A minibinder against a resuscitation-promoting factor domain

The starting design is a 64-residue minibinder that lays two helices, and the loop between them, against its target, an Actinomycetota protein containing a resuscitation-promoting factor core lysozyme-like domain.

Target: MQVSAVAKGESSQITAEPPRATKAAQPVVSLKTRLEQKLKAARKHRSVILFFENHRSLLSSSEHRPVAIAARRRAERRLARVTRTIVALRRALERREARRLANAPPKVAICRVFGRRYCDQALKVAWCESHHSTAAQNGQYLGLFQMGSSERRLFGHGQKAHQQAIAAHKYFVLSGRDWSPWSCKPWYGYS

Starting design: MNSSISEEEFEDVAYKLRVLLKMLRSYEAAASEGDTGALKKVRWLRERIEELSKGDDYSEVLSE

Here is the predicted structure of the unmutated complex.
Amino acid sequence: MQVSAVAKGESSQITAEPPRATKAAQPVVSLKTRLEQKLKAARKHRSVILFFENHRSLLSSSEHRPVAIAARRRAERRLARVTRTIVALRRALERREARRLANAPPKVAICRVFGRRYCDQALKVAWCESHHSTAAQNGQYLGLFQMGSSERRLFGHGQKAHQQAIAAHKYFVLSGRDWSPWSCKPWYGYS
Amino acid sequence: MNSSISEEEFEDVAYKLRVLLKMLRSYEAAASEGDTGALKKVRWLRERIEELSKGDDYSEVLSE
């Protein structure tokens, strides 16, 4: 007989670690949730940078300077990385909406993009600018909202109604939602 | 202290300023190449940037 050198209580340390289970596929975190998480991270990193802007003596103190400089620089690097991710996530959200609206006619695309509050205003402005023609052109100004070349490059304009509406809406929001970039105003009388 | 606006407010304005600055540089280049229609855009952009930057210290953003 092989001596029952077979383990006893101590040989129960046979280290059959539980096999690593193949992890179940994790739920896909939505693009909006990922964006919110990154905006929160950016806020954290910026607050660190702001702290050193408000406590400049830490940057000049021989006792504290090395740690303070390192902490500020780390926050700056992290903020830069997170900012790039935020840009990418915003572009991904825009592409998803654009795919959903890919063939919508101008009125539908405008109202979907501008939302209930601004749909009627945007329809009036686009009528005055282009008569709801995505192909309207006047020099460098193209489409539903007569966007200039710089605006089209920055906001992702295109040939389709939803692309033009998205670009115009980004400009509208950025400019304060008051139609100031457009000569055509929604309170003007149009026929 | 007024410099304690929320981080979300600061980031929102900073984003807008960066976009407006890129657009301003583009229209300034167009104007220098003879597009006189771009001058109205340059004026509007400069006024908008000035207005938007009044709420806090955006000097780092403006110098980018």

All structures here are predicted by computer, and every outcome is calculated from the modelled interface rather than measured.

On the binder's first helix, K16, V19 and L20 gather around target L174, with V19 also reaching target F155. Binder M23 sits among target E151, L154, F155 and Y171, while binder S26 and Y27 hydrogen-bond to target S150 and E151, respectively. From the loop, D35 hydrogen-bonds to target Q140. On the second helix, K41 forms a salt bridge with target E151, W44 lies against target Y171, S175, S180 and P181, and R48 rests on target S175. Every mutation is in the binder, and each variant is built from and compared with the reference, the best design so far.

True or false: with V19M/M23L, the binder holds the target less well than the starting design. Prediction: false; it binds better. On the first helix, the longer methionine at 19 keeps valine's contacts with target F155 and L174 and adds L154. Leucine at 23 stays against target E151, L154 and Y171, trading F155 for S150. The pair may fit this largely nonpolar patch more snugly, though neither mutation can be credited alone. This variant becomes the reference.

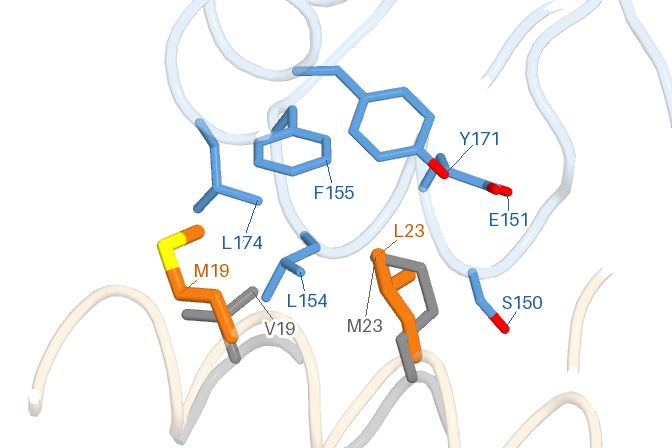
V19M/M23L near target L154, F155, Y171 and L174, with the old binder laid onto the new pose; old side chains are gray, new ones orange and target residues blue. Dashes in these pictures mark polar contacts in a single prediction; the text counts only contacts that most of the models share.

Is M19P/L23M deleterious to binding? Prediction: yes, severely. The reference covers the patch around target L154 with both residues, but the variant cannot be placed reliably on the target. Proline is the likelier cause, since it lacks the backbone hydrogen that a helix needs and the starting design accommodates M23.

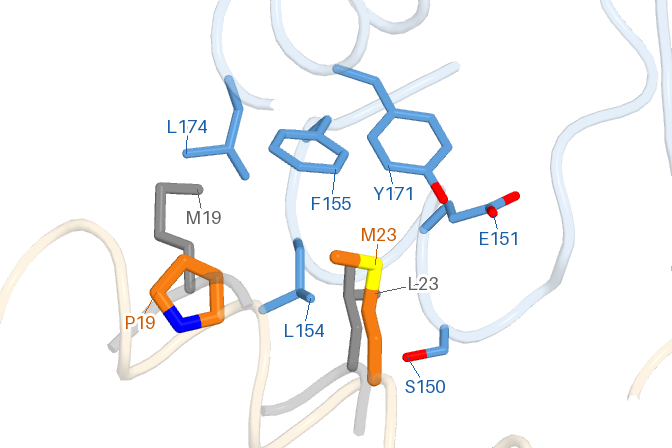
M19P/L23M, shown with target E151, L154, F155, Y171 and L174.

Is Y27H/K41I a gain, a loss or neutral for binding? Prediction: a loss. Histidine at 27 keeps a hydrogen bond to target E151 but lacks tyrosine's packing against it. Isoleucine at 41 gives up lysine's salt bridge to target E151 and its hydrogen bond to the target P181 backbone, with no lasting contact in return. Losing these interactions without compensation plausibly accounts for the result.

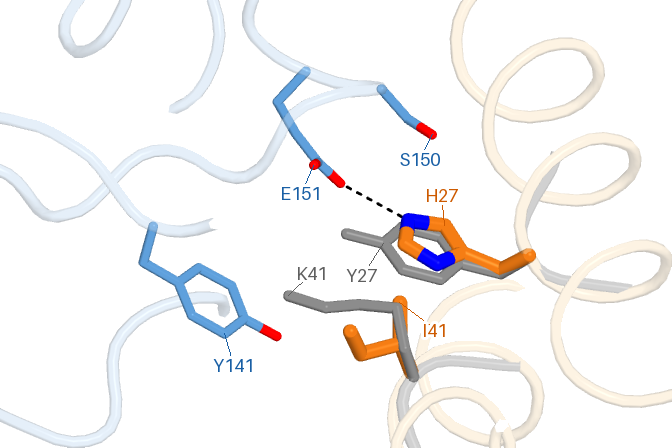
Y27H/K41I near target Y141, S150 and E151, with the old binder overlaid on the new pose.

Does K22I weaken or strengthen the association? Prediction: it strengthens it. Lysine at this first-helix position only grazes target L154, whereas isoleucine settles against it, and a nonpolar neighbor probably suits that leucine better. Binder R48 also gains a hydrogen bond to the target S175 backbone, although M19 loses target F155 and S26 its bond to target S150. K22I is carried forward.

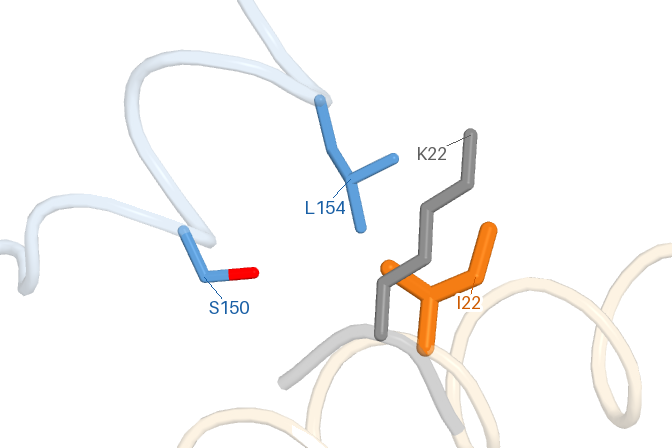
K22I beside target S150 and L154.

True or false: L23M/A30K binds less well than the reference. Prediction: true, by a wide margin. Methionine at 23 retains target E151, L154 and Y171 but loses S150. Further along the first helix, lysine at 30 leans on target Q140, which alanine hardly reaches, and M19 regains target F155. These modest shifts do not explain so large a loss, and the blame cannot be divided.

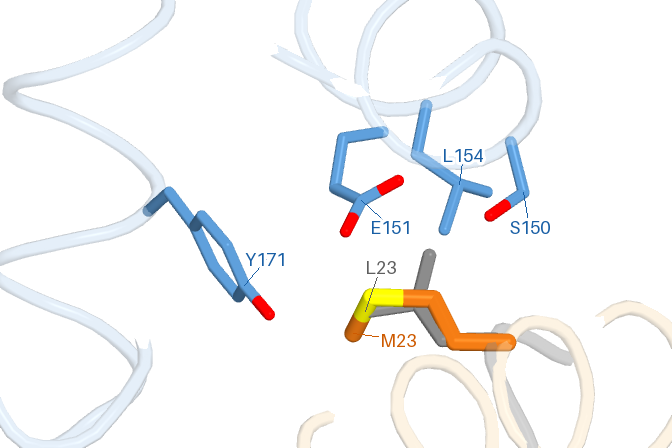
L23M among target S150, E151, L154 and Y171.

Is W44F harmful to binding? Prediction: yes, it is. Phenylalanine touches the same target residues as tryptophan, Y171, S175, S180 and P181, but has no ring NH to hydrogen-bond with S180. In this setting, the missing bond or the smaller ring seems to outweigh the contacts that the first helix gains with target F155 and S150.

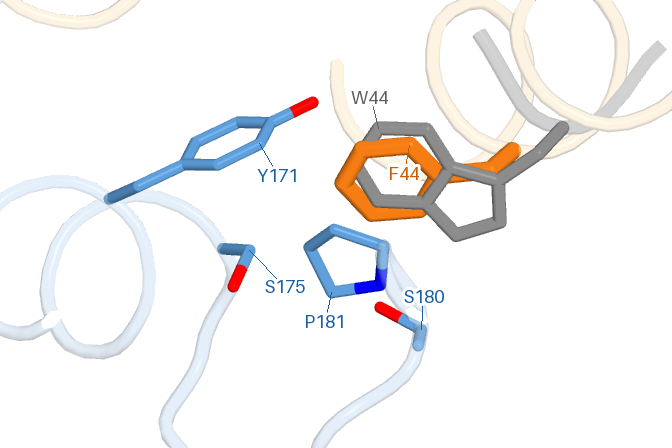
W44F against target Y171, S175, S180 and P181.

How should K41N be labelled: gain, loss or neutral? Prediction: loss. Asparagine finds a hydrogen bond to target Y141 but surrenders lysine's links to target E151 and the P181 backbone. Binder R48 also loses its bond to the target S175 backbone. The short, neutral amide apparently recovers too little to make up for them.

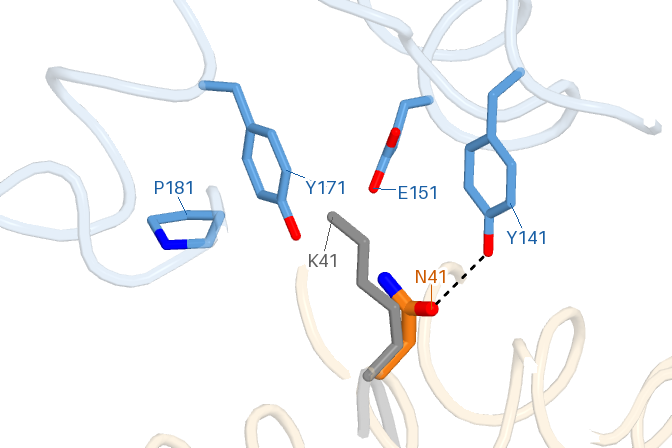
K41N with target Y141, E151, Y171 and P181.

Does K16Y loosen or tighten the binder's hold? Prediction: it loosens it greatly. In the reference, this first-helix lysine only brushes target L174, while tyrosine lies against both L174 and S175. The contacts leave the loss unexplained, but they show that touching more of the target need not improve a design.

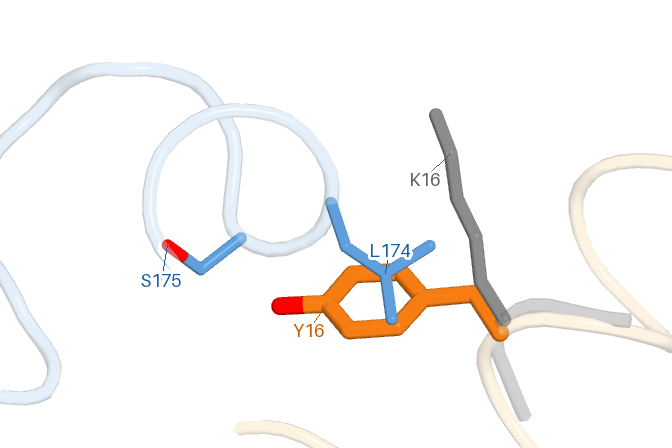
K16Y beside target L174 and S175.

True or false: with G37R, binding falls below that of the reference. Prediction: false; it improves. Glycine, on the second helix, scarcely meets target Y141. Arginine lies along that tyrosine and forms a salt bridge with target E129, so its length and positive charge both appear useful. Binder A38 adds a backbone hydrogen bond to target Y141, and M19 and S26 recover target F155 and S150, respectively. G37R joins the reference.

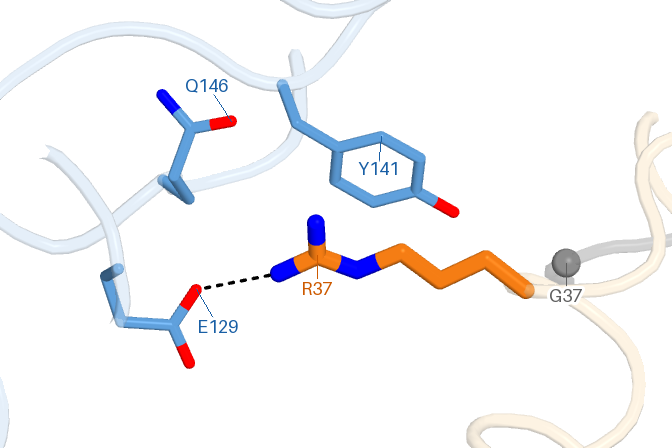
G37R with target E129, Y141 and Q146.

Is L23P deleterious to the interaction? Prediction: yes, strongly. Leucine nestles among target S150, E151, L154 and Y171, whereas proline merely skims the first three. The contacts just gained by binder M19, S26 and A38 disappear too. Proline probably both empties a central site and distorts the first helix.

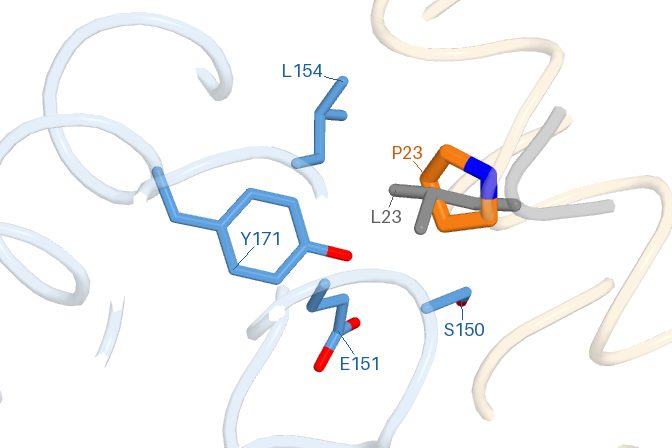
L23P facing target S150, E151, L154 and Y171.

Does M19E/R37Q count as a gain, a loss or neutral? Prediction: a large loss. Glutamate at 19 keeps target L154 but loses F155 and L174, and glutamine at 37 stays on target Y141 without the salt bridge to E129. The variant puts a charge by a nonpolar patch and removes one that has a partner, and either could be costly.

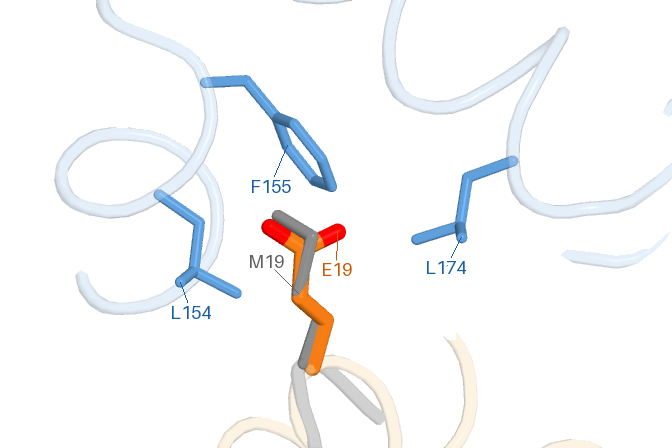
M19E near target L154, F155 and L174.

Does Y27N/W44F weaken or strengthen binding? Prediction: it strengthens it. Tyrosine at 27 lies against target Y141 and E151 and hydrogen-bonds to the latter, while asparagine only grazes target S150 and E151. Phenylalanine at 44 stays against target S175, S180 and P181 but loses Y171 and the bond to S180. Elsewhere, binder L23 gains target F155, D35 settles against target Y141, and R48 bonds to the target L174 backbone, while I22 loses its packing with target L154, and A38 and K41 their bonds to target Y141 and P181.

W44F alone is a predicted loss in an earlier reference, so its surroundings appear to matter. Two smaller side chains may let the helices reseat, though the contacts give no clear explanation. Both mutations are carried forward.

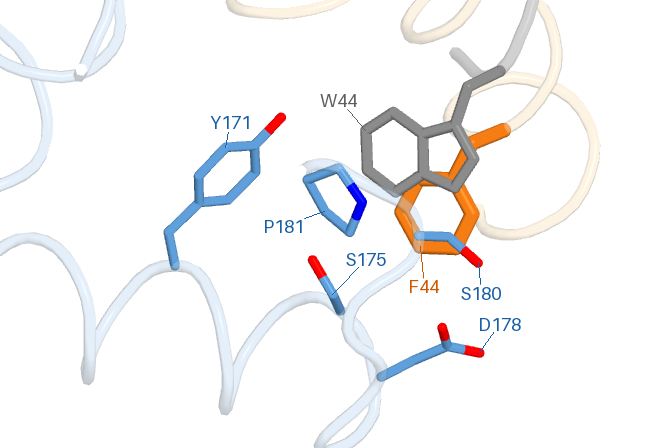
W44F with target Y171, S175, D178, S180 and P181.

True or false: R48T no longer binds as well as the reference. Prediction: true, it binds less well. Arginine extends from the second helix to rest on target S175 and hydrogen-bond to the L174 backbone. Threonine, presumably too short, makes no stable contact, and the return of binder A38's bond to target Y141 does not compensate.

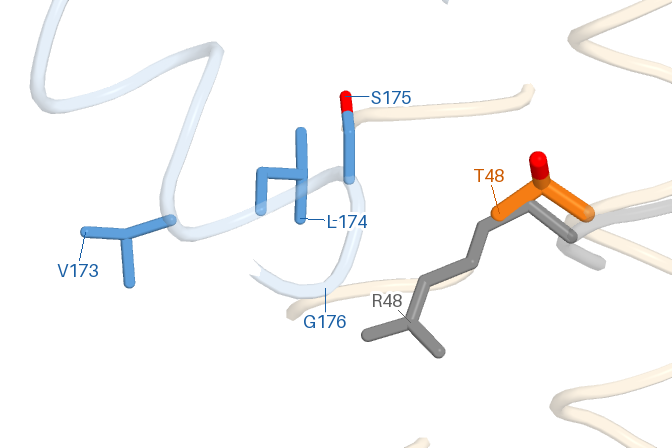
R48T opposite target V173, L174, S175 and G176.

Is R48E detrimental to binding? Prediction: yes, highly so. Glutamate loses arginine's hydrogen bond and makes only glancing contact with target L174 and S175. It cannot donate a hydrogen bond to a backbone carbonyl, and its negative charge may be unwelcome near those oxygens, which could explain why it fares worse than threonine.

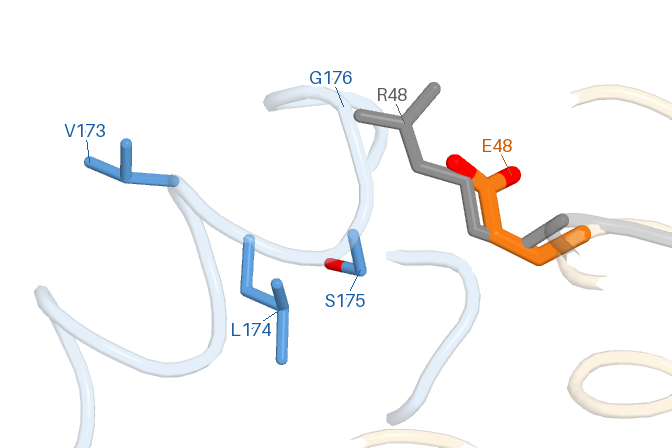
R48E opposite target V173, L174, S175 and G176.

Which label fits K41I/E50A: gain, loss or neutral? Prediction: gain. Isoleucine exchanges the salt bridge with target E151 for nonpolar contact with target P181. Position 50, also on the second helix, has no persistent target contact before or after. Binder N27 now hydrogen-bonds to target E151, R37 bonds to the target Q146 backbone, and F44 reaches target D178. Unlike in Y27H/K41I, the isoleucine finds a partner, perhaps because its neighbors have changed, but E50A may contribute as well. Both mutations enter the reference.

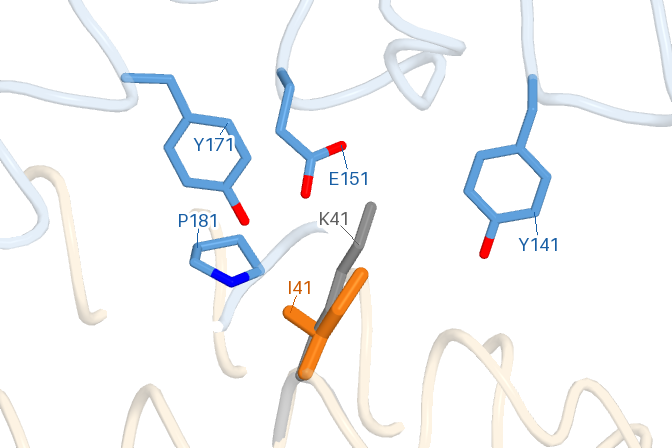
K41I with target Y141, E151, Y171 and P181.

Is the association weaker or stronger with F44Y? Prediction: weaker. Tyrosine adds a hydrogen bond to the target S175 backbone and still lies against S175, S180 and P181, but it loses target D178, and binder I41 comes away from target P181. Accommodating the hydroxyl may cost more in packing than the bond returns.

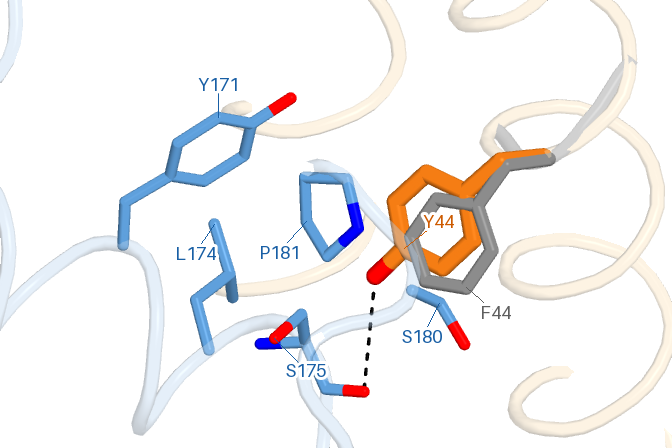
F44Y near target S175, S180 and P181, with the old binder overlaid on the new pose.

True or false: with D35K/F44L, the binder falls short of the reference. Prediction: true, far short. In the reference, loop residue D35 hydrogen-bonds to target Q140 and Y141, and F44 covers target S175, D178, S180 and P181. The variant yields no trustworthy bound arrangement, so its contacts are unknown. The charge reversal, the loss of the aromatic ring or both could be responsible.

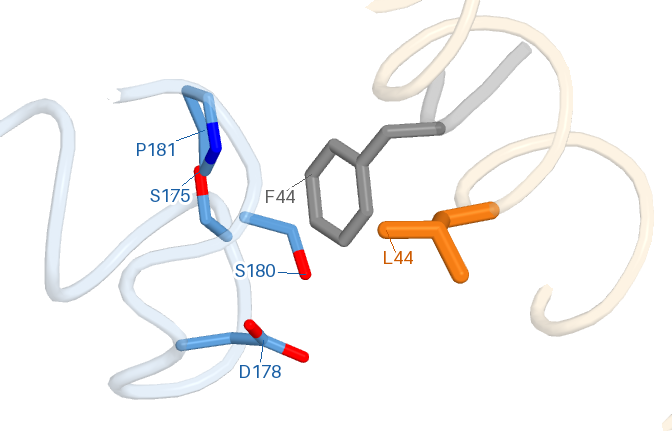
F44L near target S175, D178, S180 and P181, with the variant laid onto the earlier design's pose.

Is L20Y deleterious to binding? Prediction: yes, it is. Tyrosine keeps leucine's contact with target L174 and hydrogen-bonds to its backbone. Binder R48 shifts its own bond from target L174 to S175, while I41 loses target P181 and F44 loses target D178. The bulkier residue on the first helix seems to unsettle the second.

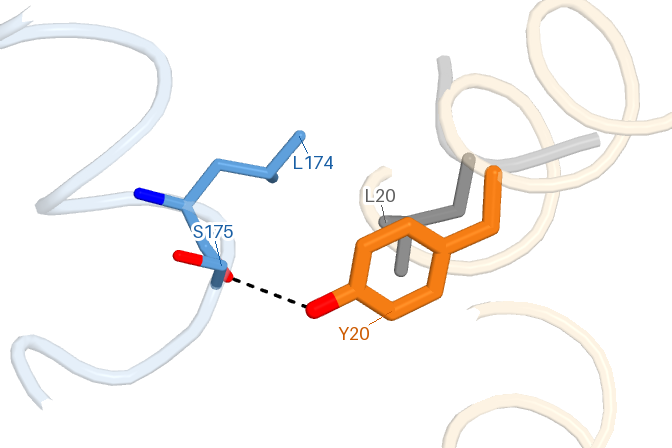
L20Y beside target L174 and S175.

The best design overall is therefore V19M/K22I/M23L/Y27N/G37R/K41I/W44F/E50A. It is predicted to bind far better than the starting design, and its interface is modelled with confidence.

Final design: MNSSISEEEFEDVAYKLRMLLILLRSNEAAASEGDTRALKIVRFLRERIAELSKGDDYSEVLSE

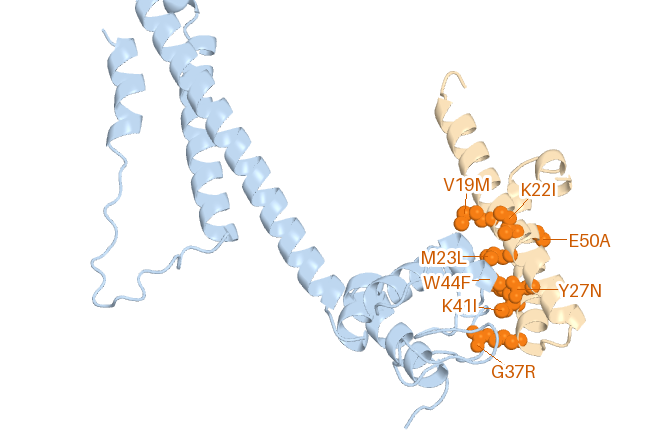
The final complex, with the target pale blue, the binder pale orange and the side chains that differ from the start as orange spheres.

What does this target want from a binder? On the first helix, the predictions favor nonpolar side chains over target L154, F155, Y171 and L174: methionine at 19 and leucine at 20 and 23. Isoleucine at 22 helps when introduced, although its packing does not persist. Around this patch they favor polar groups with specific partners: binder N27 for target E151, D35 for target Q140 and Y141, R37 for target E129, and R48 for the target L174 backbone. Near target P181 they favor binder I41 and F44, but only in combination with the other mutations, as lysine and tryptophan do better there in earlier references.

The predictions disfavor proline in the first helix, tyrosine at 16, 20 or 44, and a short or acidic residue at 48. They also weigh against the pairs L23M/A30K, M19E/R37Q and D35K/F44L, and against a new hydrogen bond that comes at the expense of the packing around it.